Designing an antibody Fv against ribonuclease HII

The target is ribonuclease HII from Gammaproteobacteria, possibly a single domain of it: MGELKGYEIVYGRNANELNQRVVINDASVMSYTVDGLSEGDWYFAIRVLDTENLSSPLSAVVSKSI

The starting heavy chain (HC) and light chain (LC), each numbered sequentially, are: VH: EVQLQQSGAELVKPGASVKLSCTASGFTITDYLMHWVKQRPEQGLEWIGRINAKKGRTRYDPKFQGKATITADTSSNSAYLQVSSLTSEDTAVYYCARLLNPFNPEDYWGQGTSVTVSS VL: DIQMTQTTSSLSASLGDRVTISCRASQDIIVRLNWYQQKPDGTVKLLIYYGSELYSGVPSRFSGSGSGTDYSLTISNLEQEDVATYFCQQDLQEPLTFGGGTKLEIK

Modelled complex:
Amino acid sequence: MGELKGYEIVYGRNANELNQRVVINDASVMSYTVDGLSEGDWYFAIRVLDTENLSSPLSAVVSKSI
Amino acid sequence: EVQLQQSGAELVKPGASVKLSCTASGFTITDYLMHWVKQRPEQGLEWIGRINAKKGRTRYDPKFQGKATITADTSSNSAYLQVSSLTSEDTAVYYCARLLNPFNPEDYWGQGTSVTVSS
Amino acid sequence: DIQMTQTTSSLSASLGDRVTISCRASQDIIVRLNWYQQKPDGTVKLLIYYGSELYSGVPSRFSGSGSGTDYSLTISNLEQEDVATYFCQQDLQEPLTFGGGTKLEIK
Repeated sequence: MGELKGYEIVYGRNANELNQRVVINDASVMSYTVDGLSEGDWYFAIRVLDTENLSSPLSAVVSKSI
Repeated sequence: EVQLQQSGAELVKPGASVKLSCTASGFTITDYLMHWVKQRPEQGLEWIGRINAKKGRTRYDPKFQGKATITADTSSNSAYLQVSSLTSEDTAVYYCARLLNPFNPEDYWGQGTSVTVSS
Repeated sequence: DIQMTQTTSSLSASLGDRVTISCRASQDIIVRLNWYQQKPDGTVKLLIYYGSELYSGVPSRFSGSGSGTDYSLTISNLEQEDVATYFCQQDLQEPLTFGGGTKLEIK
């Protein structure tokens, strides 16, 4: 993993189906709110992206009820 | 308009080397990784490697380590692929590409360069 | 290294059909799955990136789905111009790897 460039959040309705994404092109960002989520359970994970498009392993999956 | 223009077809002998070129227009090659992909006749696509032209840093598929060498010339806005110690297994079409990444979904491929290794 | 498998190597269908092409990764690729079209003349074009995102300029009859290790490309309302070979490709990690391809023909 080289120089940090940003983050990618992956999320979805099932822990096994994280099929939606948000890319944060700012390595200094420390928090982010995913908007527009319908009611029910959602599952999230995040990874770090470097300047040569290499990504870290995905974080542990966490859940939140909306 | 973004274009990747590749050099012309090559007919070469076993044991020789060949150097293929890929000239970019519409962007500066120091801003994006430049990739090379091999396709043997009637077969699939194989990633060879890529270069970070700004830092001169390369990464290769282990299968091509020592066989392929990727370089760049920023003054001509061009990337190069050299394939050495040619055998019949090197007969293929070779593509250069600027591949999508999480921050920029743009994807561009050259037209391909045919290399035929024949005695 | 991540192996990409397309078990169907060729496929024949009629104009107007819906076809589905499958791709399996040897490990979870976390939606880092792209679909490419290669026309008979060798032209390679991106269709779908990151599992389901439609690339700019690609007709909406192309769609992608899947997660984890299992992914699919669906072509609705098949047209003559869709005669091509379709490759899945993972970009989670280097080396980048492609599936073996699925050749689509119109009968």

Every structure here, and every gain, loss or lack of change, is a computed estimate rather than a measurement.

What happens when HC P102Q and F103V are combined? Pro102 rests on target Leu49, and Phe103 lies against target Lys5, Gly6, Val23, Asn25 and Leu49. The design is far less likely to bind, by the model, and has no reliable placement. Valine probably cannot cover the ring's broad patch, though losing proline's rigidity may also matter.

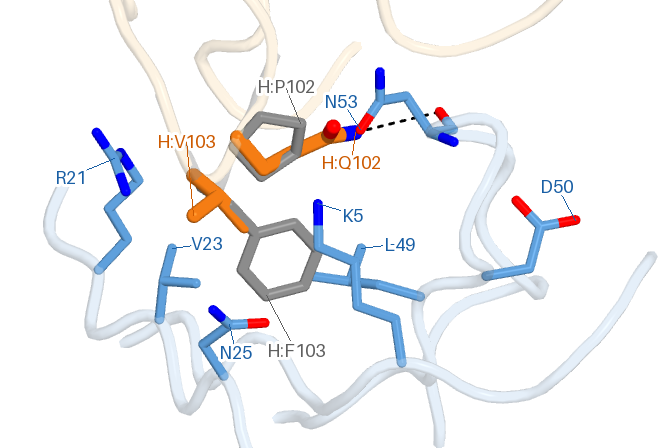
HC P102Q and F103V, old side chains gray and new ones orange, with target residues including Val23 and Leu49 in blue. These views use one predicted model apiece and draw its polar contacts as dashes; the text goes by what most predictions agree on, which may be fewer bonds.

How does HC N101T fare, given that Asn101 touches target Asn53? It scores level with the parent sequence, the best design so far, which is kept. Threonine makes the same contact, suggesting that another small polar residue serves equally well.

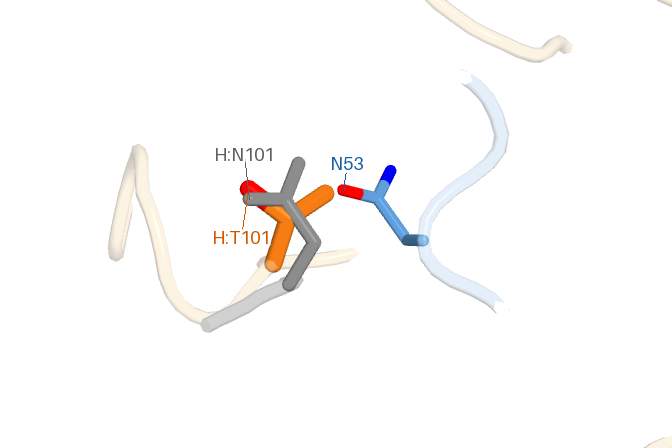
HC N101T with target Asn53.

What do LC Y50I and E53R do together? Tyr50 leans on target Arg21, while Glu53 has no lasting contact. The pair is computed to be neutral. Ile50 still meets Arg21 and Arg53 stays free, so the aromatic ring seems dispensable.

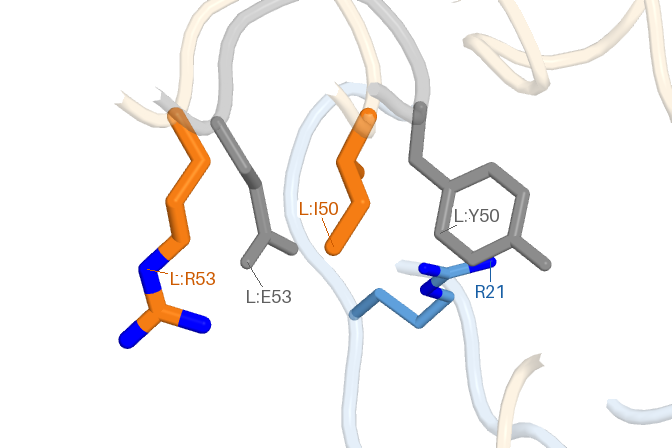
LC Y50I and E53R with target Arg21.

What follows from HC N52R with LC L92V? Asn52 hydrogen-bonds to target Glu52, and Leu92 bonds through its backbone to target Ser55. The design is expected to be a weaker binder. Arg52 gains a salt bridge to Glu52 and a hydrogen bond to target Thr51, but Val92 only grazes the target and HC Phe103 leaves target Gly6. These losses may outweigh the new charge pair.

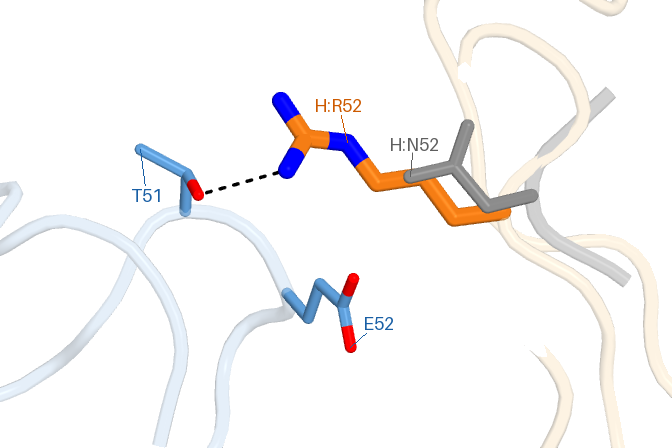
HC N52R with target Thr51 and Glu52.

How do HC F103L and LC Y50L compare with the aromatic originals, which cover the target's Val23 and Leu49 patch and its Arg21, respectively? The design scores far below the parent sequence, with no trustworthy binding arrangement. Since LC position 50 tolerates isoleucine, losing Phe103 is the likelier cause.

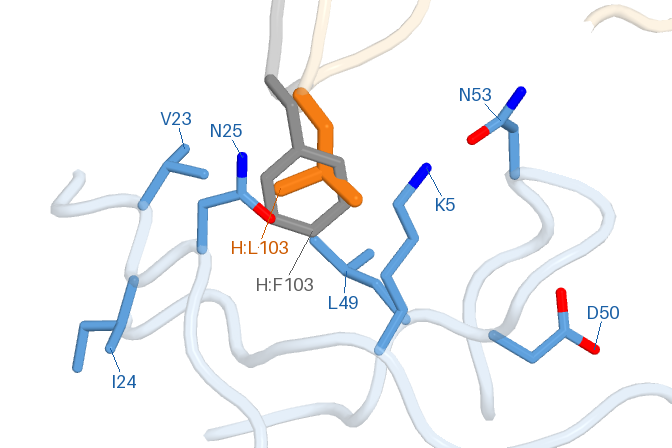
HC F103L with target residues including Val23, Asn25 and Leu49.

What is the effect of HC N101Y and P102R, at residues touching target Asn53 and Leu49, respectively? The pair is computed to be highly unfavorable, and the model cannot settle on a complex. Two bulky side chains may crowd or reshape this CDR-H3 loop.

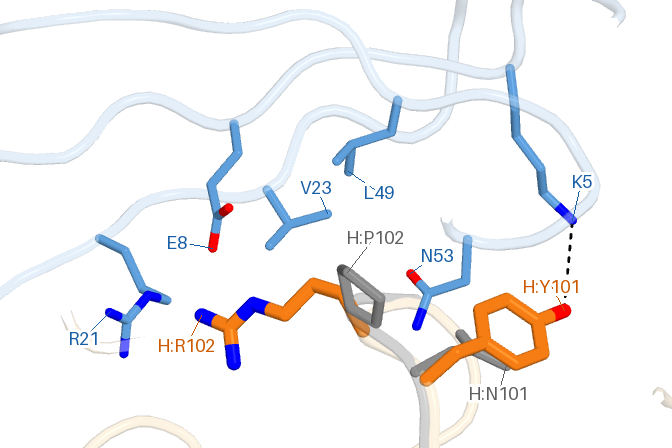
HC N101Y and P102R with target residues including Leu49 and Asn53.

What if HC N101T, beside target Asn53, is paired with LC E53R, at a position without steady contact? The score is essentially unchanged. Thr101 keeps its contact and Arg53 merely brushes target Arg21, so neither appears to add much.

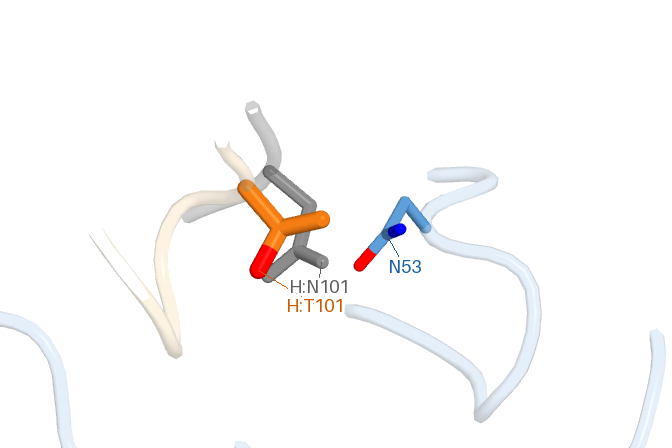
HC N101T with target Asn53.

What does LC Y50E do where tyrosine meets target Arg21? The design is about as likely to bind as the parent sequence, by the model. Glutamate forms a salt bridge with Arg21, but the cost of shedding water from both charges may cancel the benefit.

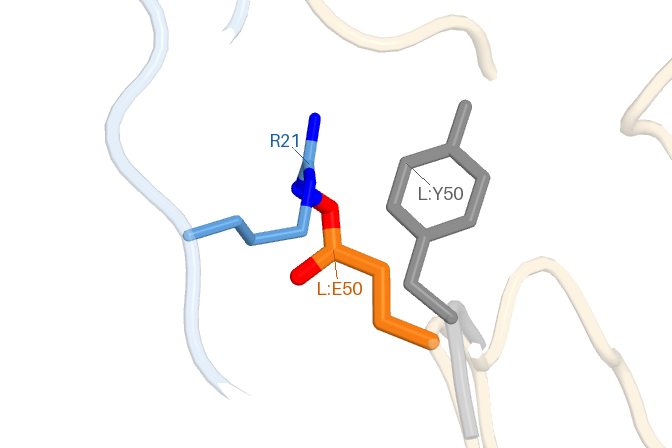
LC Y50E with target Arg21.

And LC Y50T, at the same contact with target Arg21? This replacement is computed to be neutral. Threonine still reaches Arg21, again suggesting that a large side chain is unnecessary.

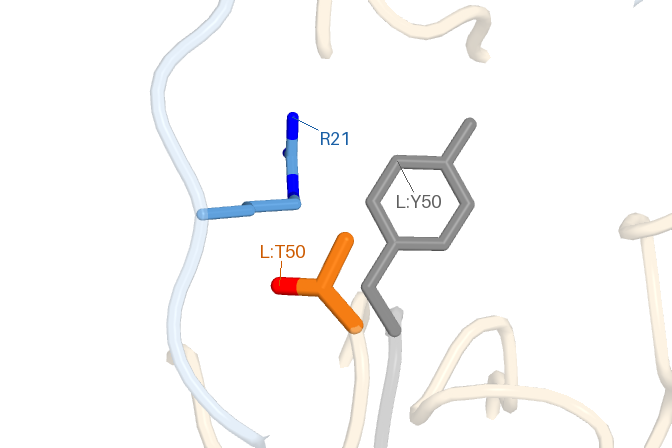
LC Y50T with target Arg21.

How do HC L33H and N52T fare? Both original residues press against target Glu52, and Asn52 also hydrogen-bonds to it. The design is far inferior by the score and lacks a dependable docked position. The pair may disturb the fit around Glu52, though neither replacement can be singled out.

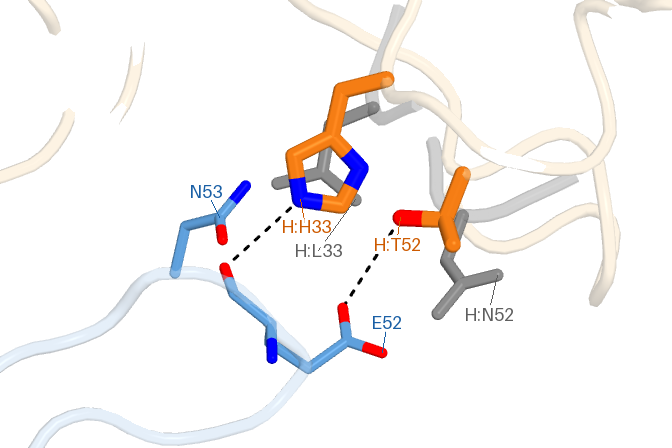
HC L33H and N52T with target Glu52 and Asn53.

What about HC L33M and N52Y, at those same contacts with target Glu52? The design scores alongside the parent sequence, which is retained. Both new residues touch Glu52, and the hydrogen bond disappears. That bond therefore seems nonessential, and flexible methionine may stand in for leucine.

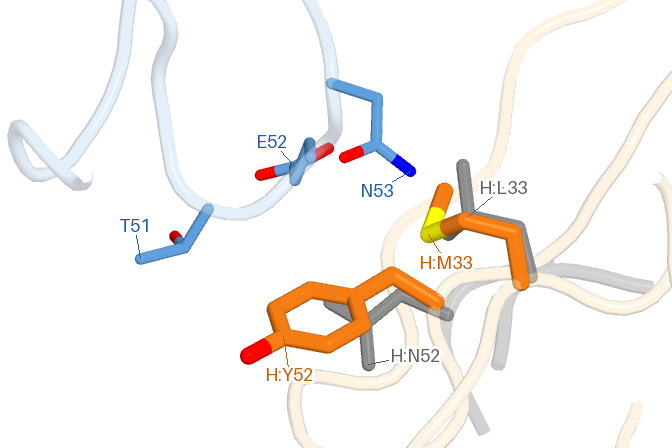
HC L33M and N52Y with target Thr51, Glu52 and Asn53.

What comes of HC N101L and F103L, which alter the contacts with target Asn53 and the Val23 and Leu49 patch? A weaker binder is expected, and its placement is uncertain. Leucine may be a poor substitute for the flat ring, although Leu101 could contribute.

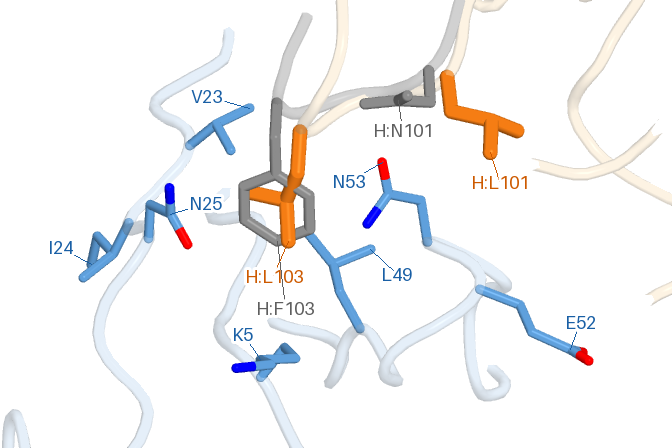
HC N101L and F103L with target residues including Val23, Leu49 and Asn53.

How does LC V31A with Q93N compare? Val31 touches target Asn19, while Gln93 has no stable partner. The design scores above the parent sequence and takes its place. Ala31 keeps the contact and Asn93 remains free. Elsewhere, the LC Ile30 backbone bonds to target Arg21, HC Arg59 reaches target Leu54, and HC Arg50 lies against target Glu52. The smaller side chains may let the Fv settle closer, but their contributions cannot be separated.

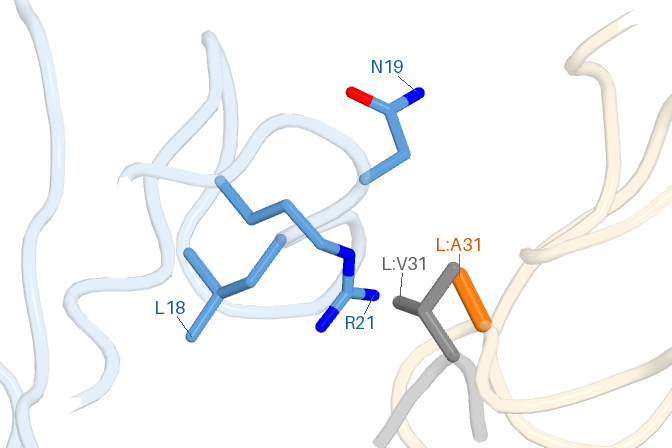
LC V31A with target Leu18, Asn19 and Arg21.

What does HC F103Y change, where the ring lies on target Lys5, Val23, Asn25 and Leu49? The replacement is computed to be unfavorable. Tyrosine keeps these contacts and adds target Asn53, but HC Arg50 loses its close fit against target Glu52. The hydroxyl may nudge the interface out of register.

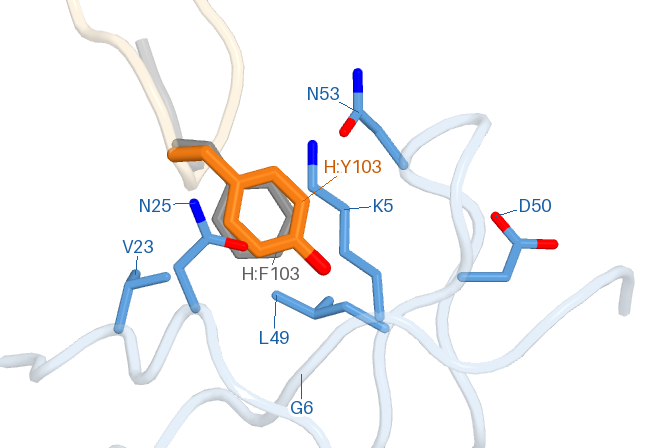
HC F103Y with target residues including Val23, Leu49 and Asn53.

What results from HC L33V and N101M, whose original residues touch target Glu52 and Asn53, respectively? Binding is much less likely, by the model, which finds no convincing complex. Valine may be too short or methionine too long for these sites.

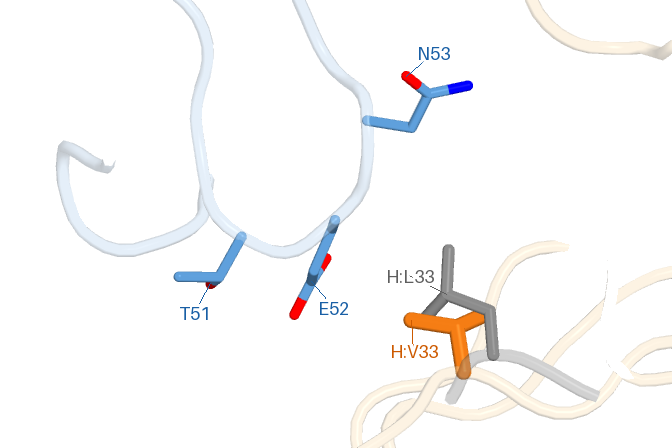
HC L33V with target Thr51, Glu52 and Asn53.

How does LC Y50N fare in place of the tyrosine against target Arg21? It is expected to be a stronger binder and becomes the parent sequence. Asparagine touches Arg21 without adding a bond, so the contacts do not explain the gain. The earlier replacements here had a different parent sequence, which limits comparison.

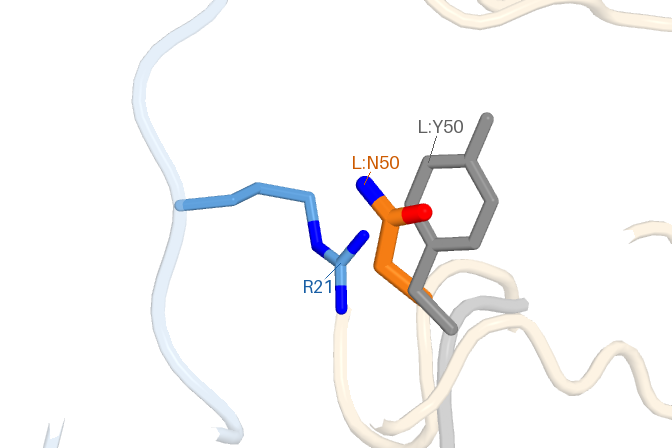
LC Y50N with target Arg21.

What do HC N52D and P105L do? Asn52 hydrogen-bonds to target Glu52, and Pro105 makes no steady contact. The design is superior by the score, and both replacements are carried forward. Asp52 trades the bond for a like-charge approach and Leu105 stays free, but HC Lys55 now forms a salt bridge with Glu52 and a hydrogen bond to target Thr51. Aspartate may position that lysine, although Leu105 could also act by altering CDR-H3, where Pro102 slips off target Asn53.

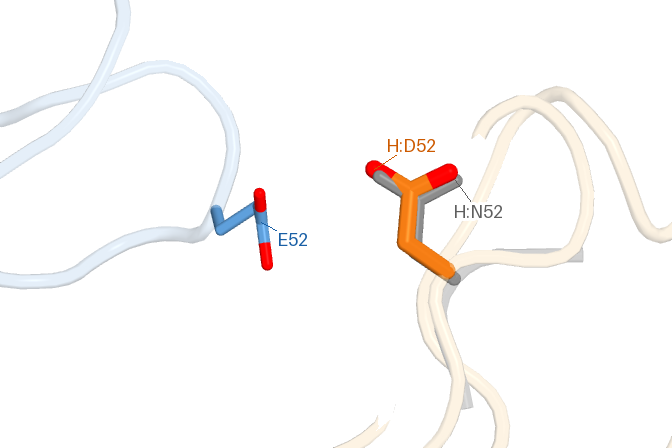
HC N52D with target Glu52.

What happens with HC R50Y, where arginine lies against target Glu52 and forms a salt bridge? The design scores far below the parent sequence, and no credible docking remains. Neutral tyrosine cannot supply the charge pair, which probably anchors this region.

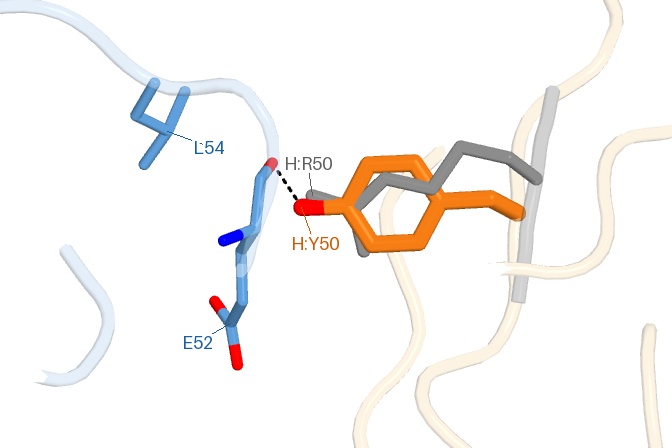
HC R50Y with target Glu52 and Leu54.

The best design carries HC N52D and P105L with LC V31A, Y50N and Q93N. It has a confidently modelled interface and is expected to be a far stronger binder than the start: VH: EVQLQQSGAELVKPGASVKLSCTASGFTITDYLMHWVKQRPEQGLEWIGRIDAKKGRTRYDPKFQGKATITADTSSNSAYLQVSSLTSEDTAVYYCARLLNPFNLEDYWGQGTSVTVSS VL: DIQMTQTTSSLSASLGDRVTISCRASQDIIARLNWYQQKPDGTVKLLIYNGSELYSGVPSRFSGSGSGTDYSLTISNLEQEDVATYFCQQDLNEPLTFGGGTKLEIK

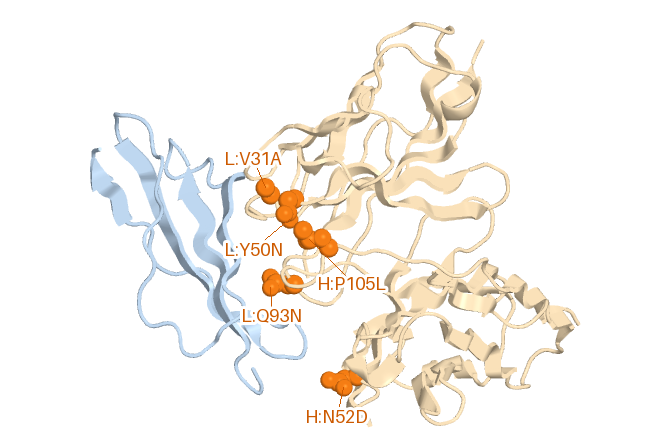
The final complex, with the target pale blue, the binder pale orange and the changed side chains as orange spheres.

For this target, the predictions favor positive charge around its Glu52, supplied by HC Arg50, Lys55 and Arg57, with leucine or perhaps methionine at HC 33. They favor phenylalanine at HC 103 over the target's Val23 and Leu49 patch, beside Pro102 and a small polar residue at HC 101. On the light chain, the best design has compact Ala31 and Asn50 against target Asn19 and Arg21. It also retains the untested LC Ile30, against target Val10 and Leu58, and LC Arg32, paired with target Glu8.

The predictions argue against replacing HC Arg50 or Phe103 with tyrosine and, less certainly because those replacements came in pairs, against shrinking HC 103 or enlarging HC 101 and 102. A new salt bridge alone does not guarantee a predicted gain.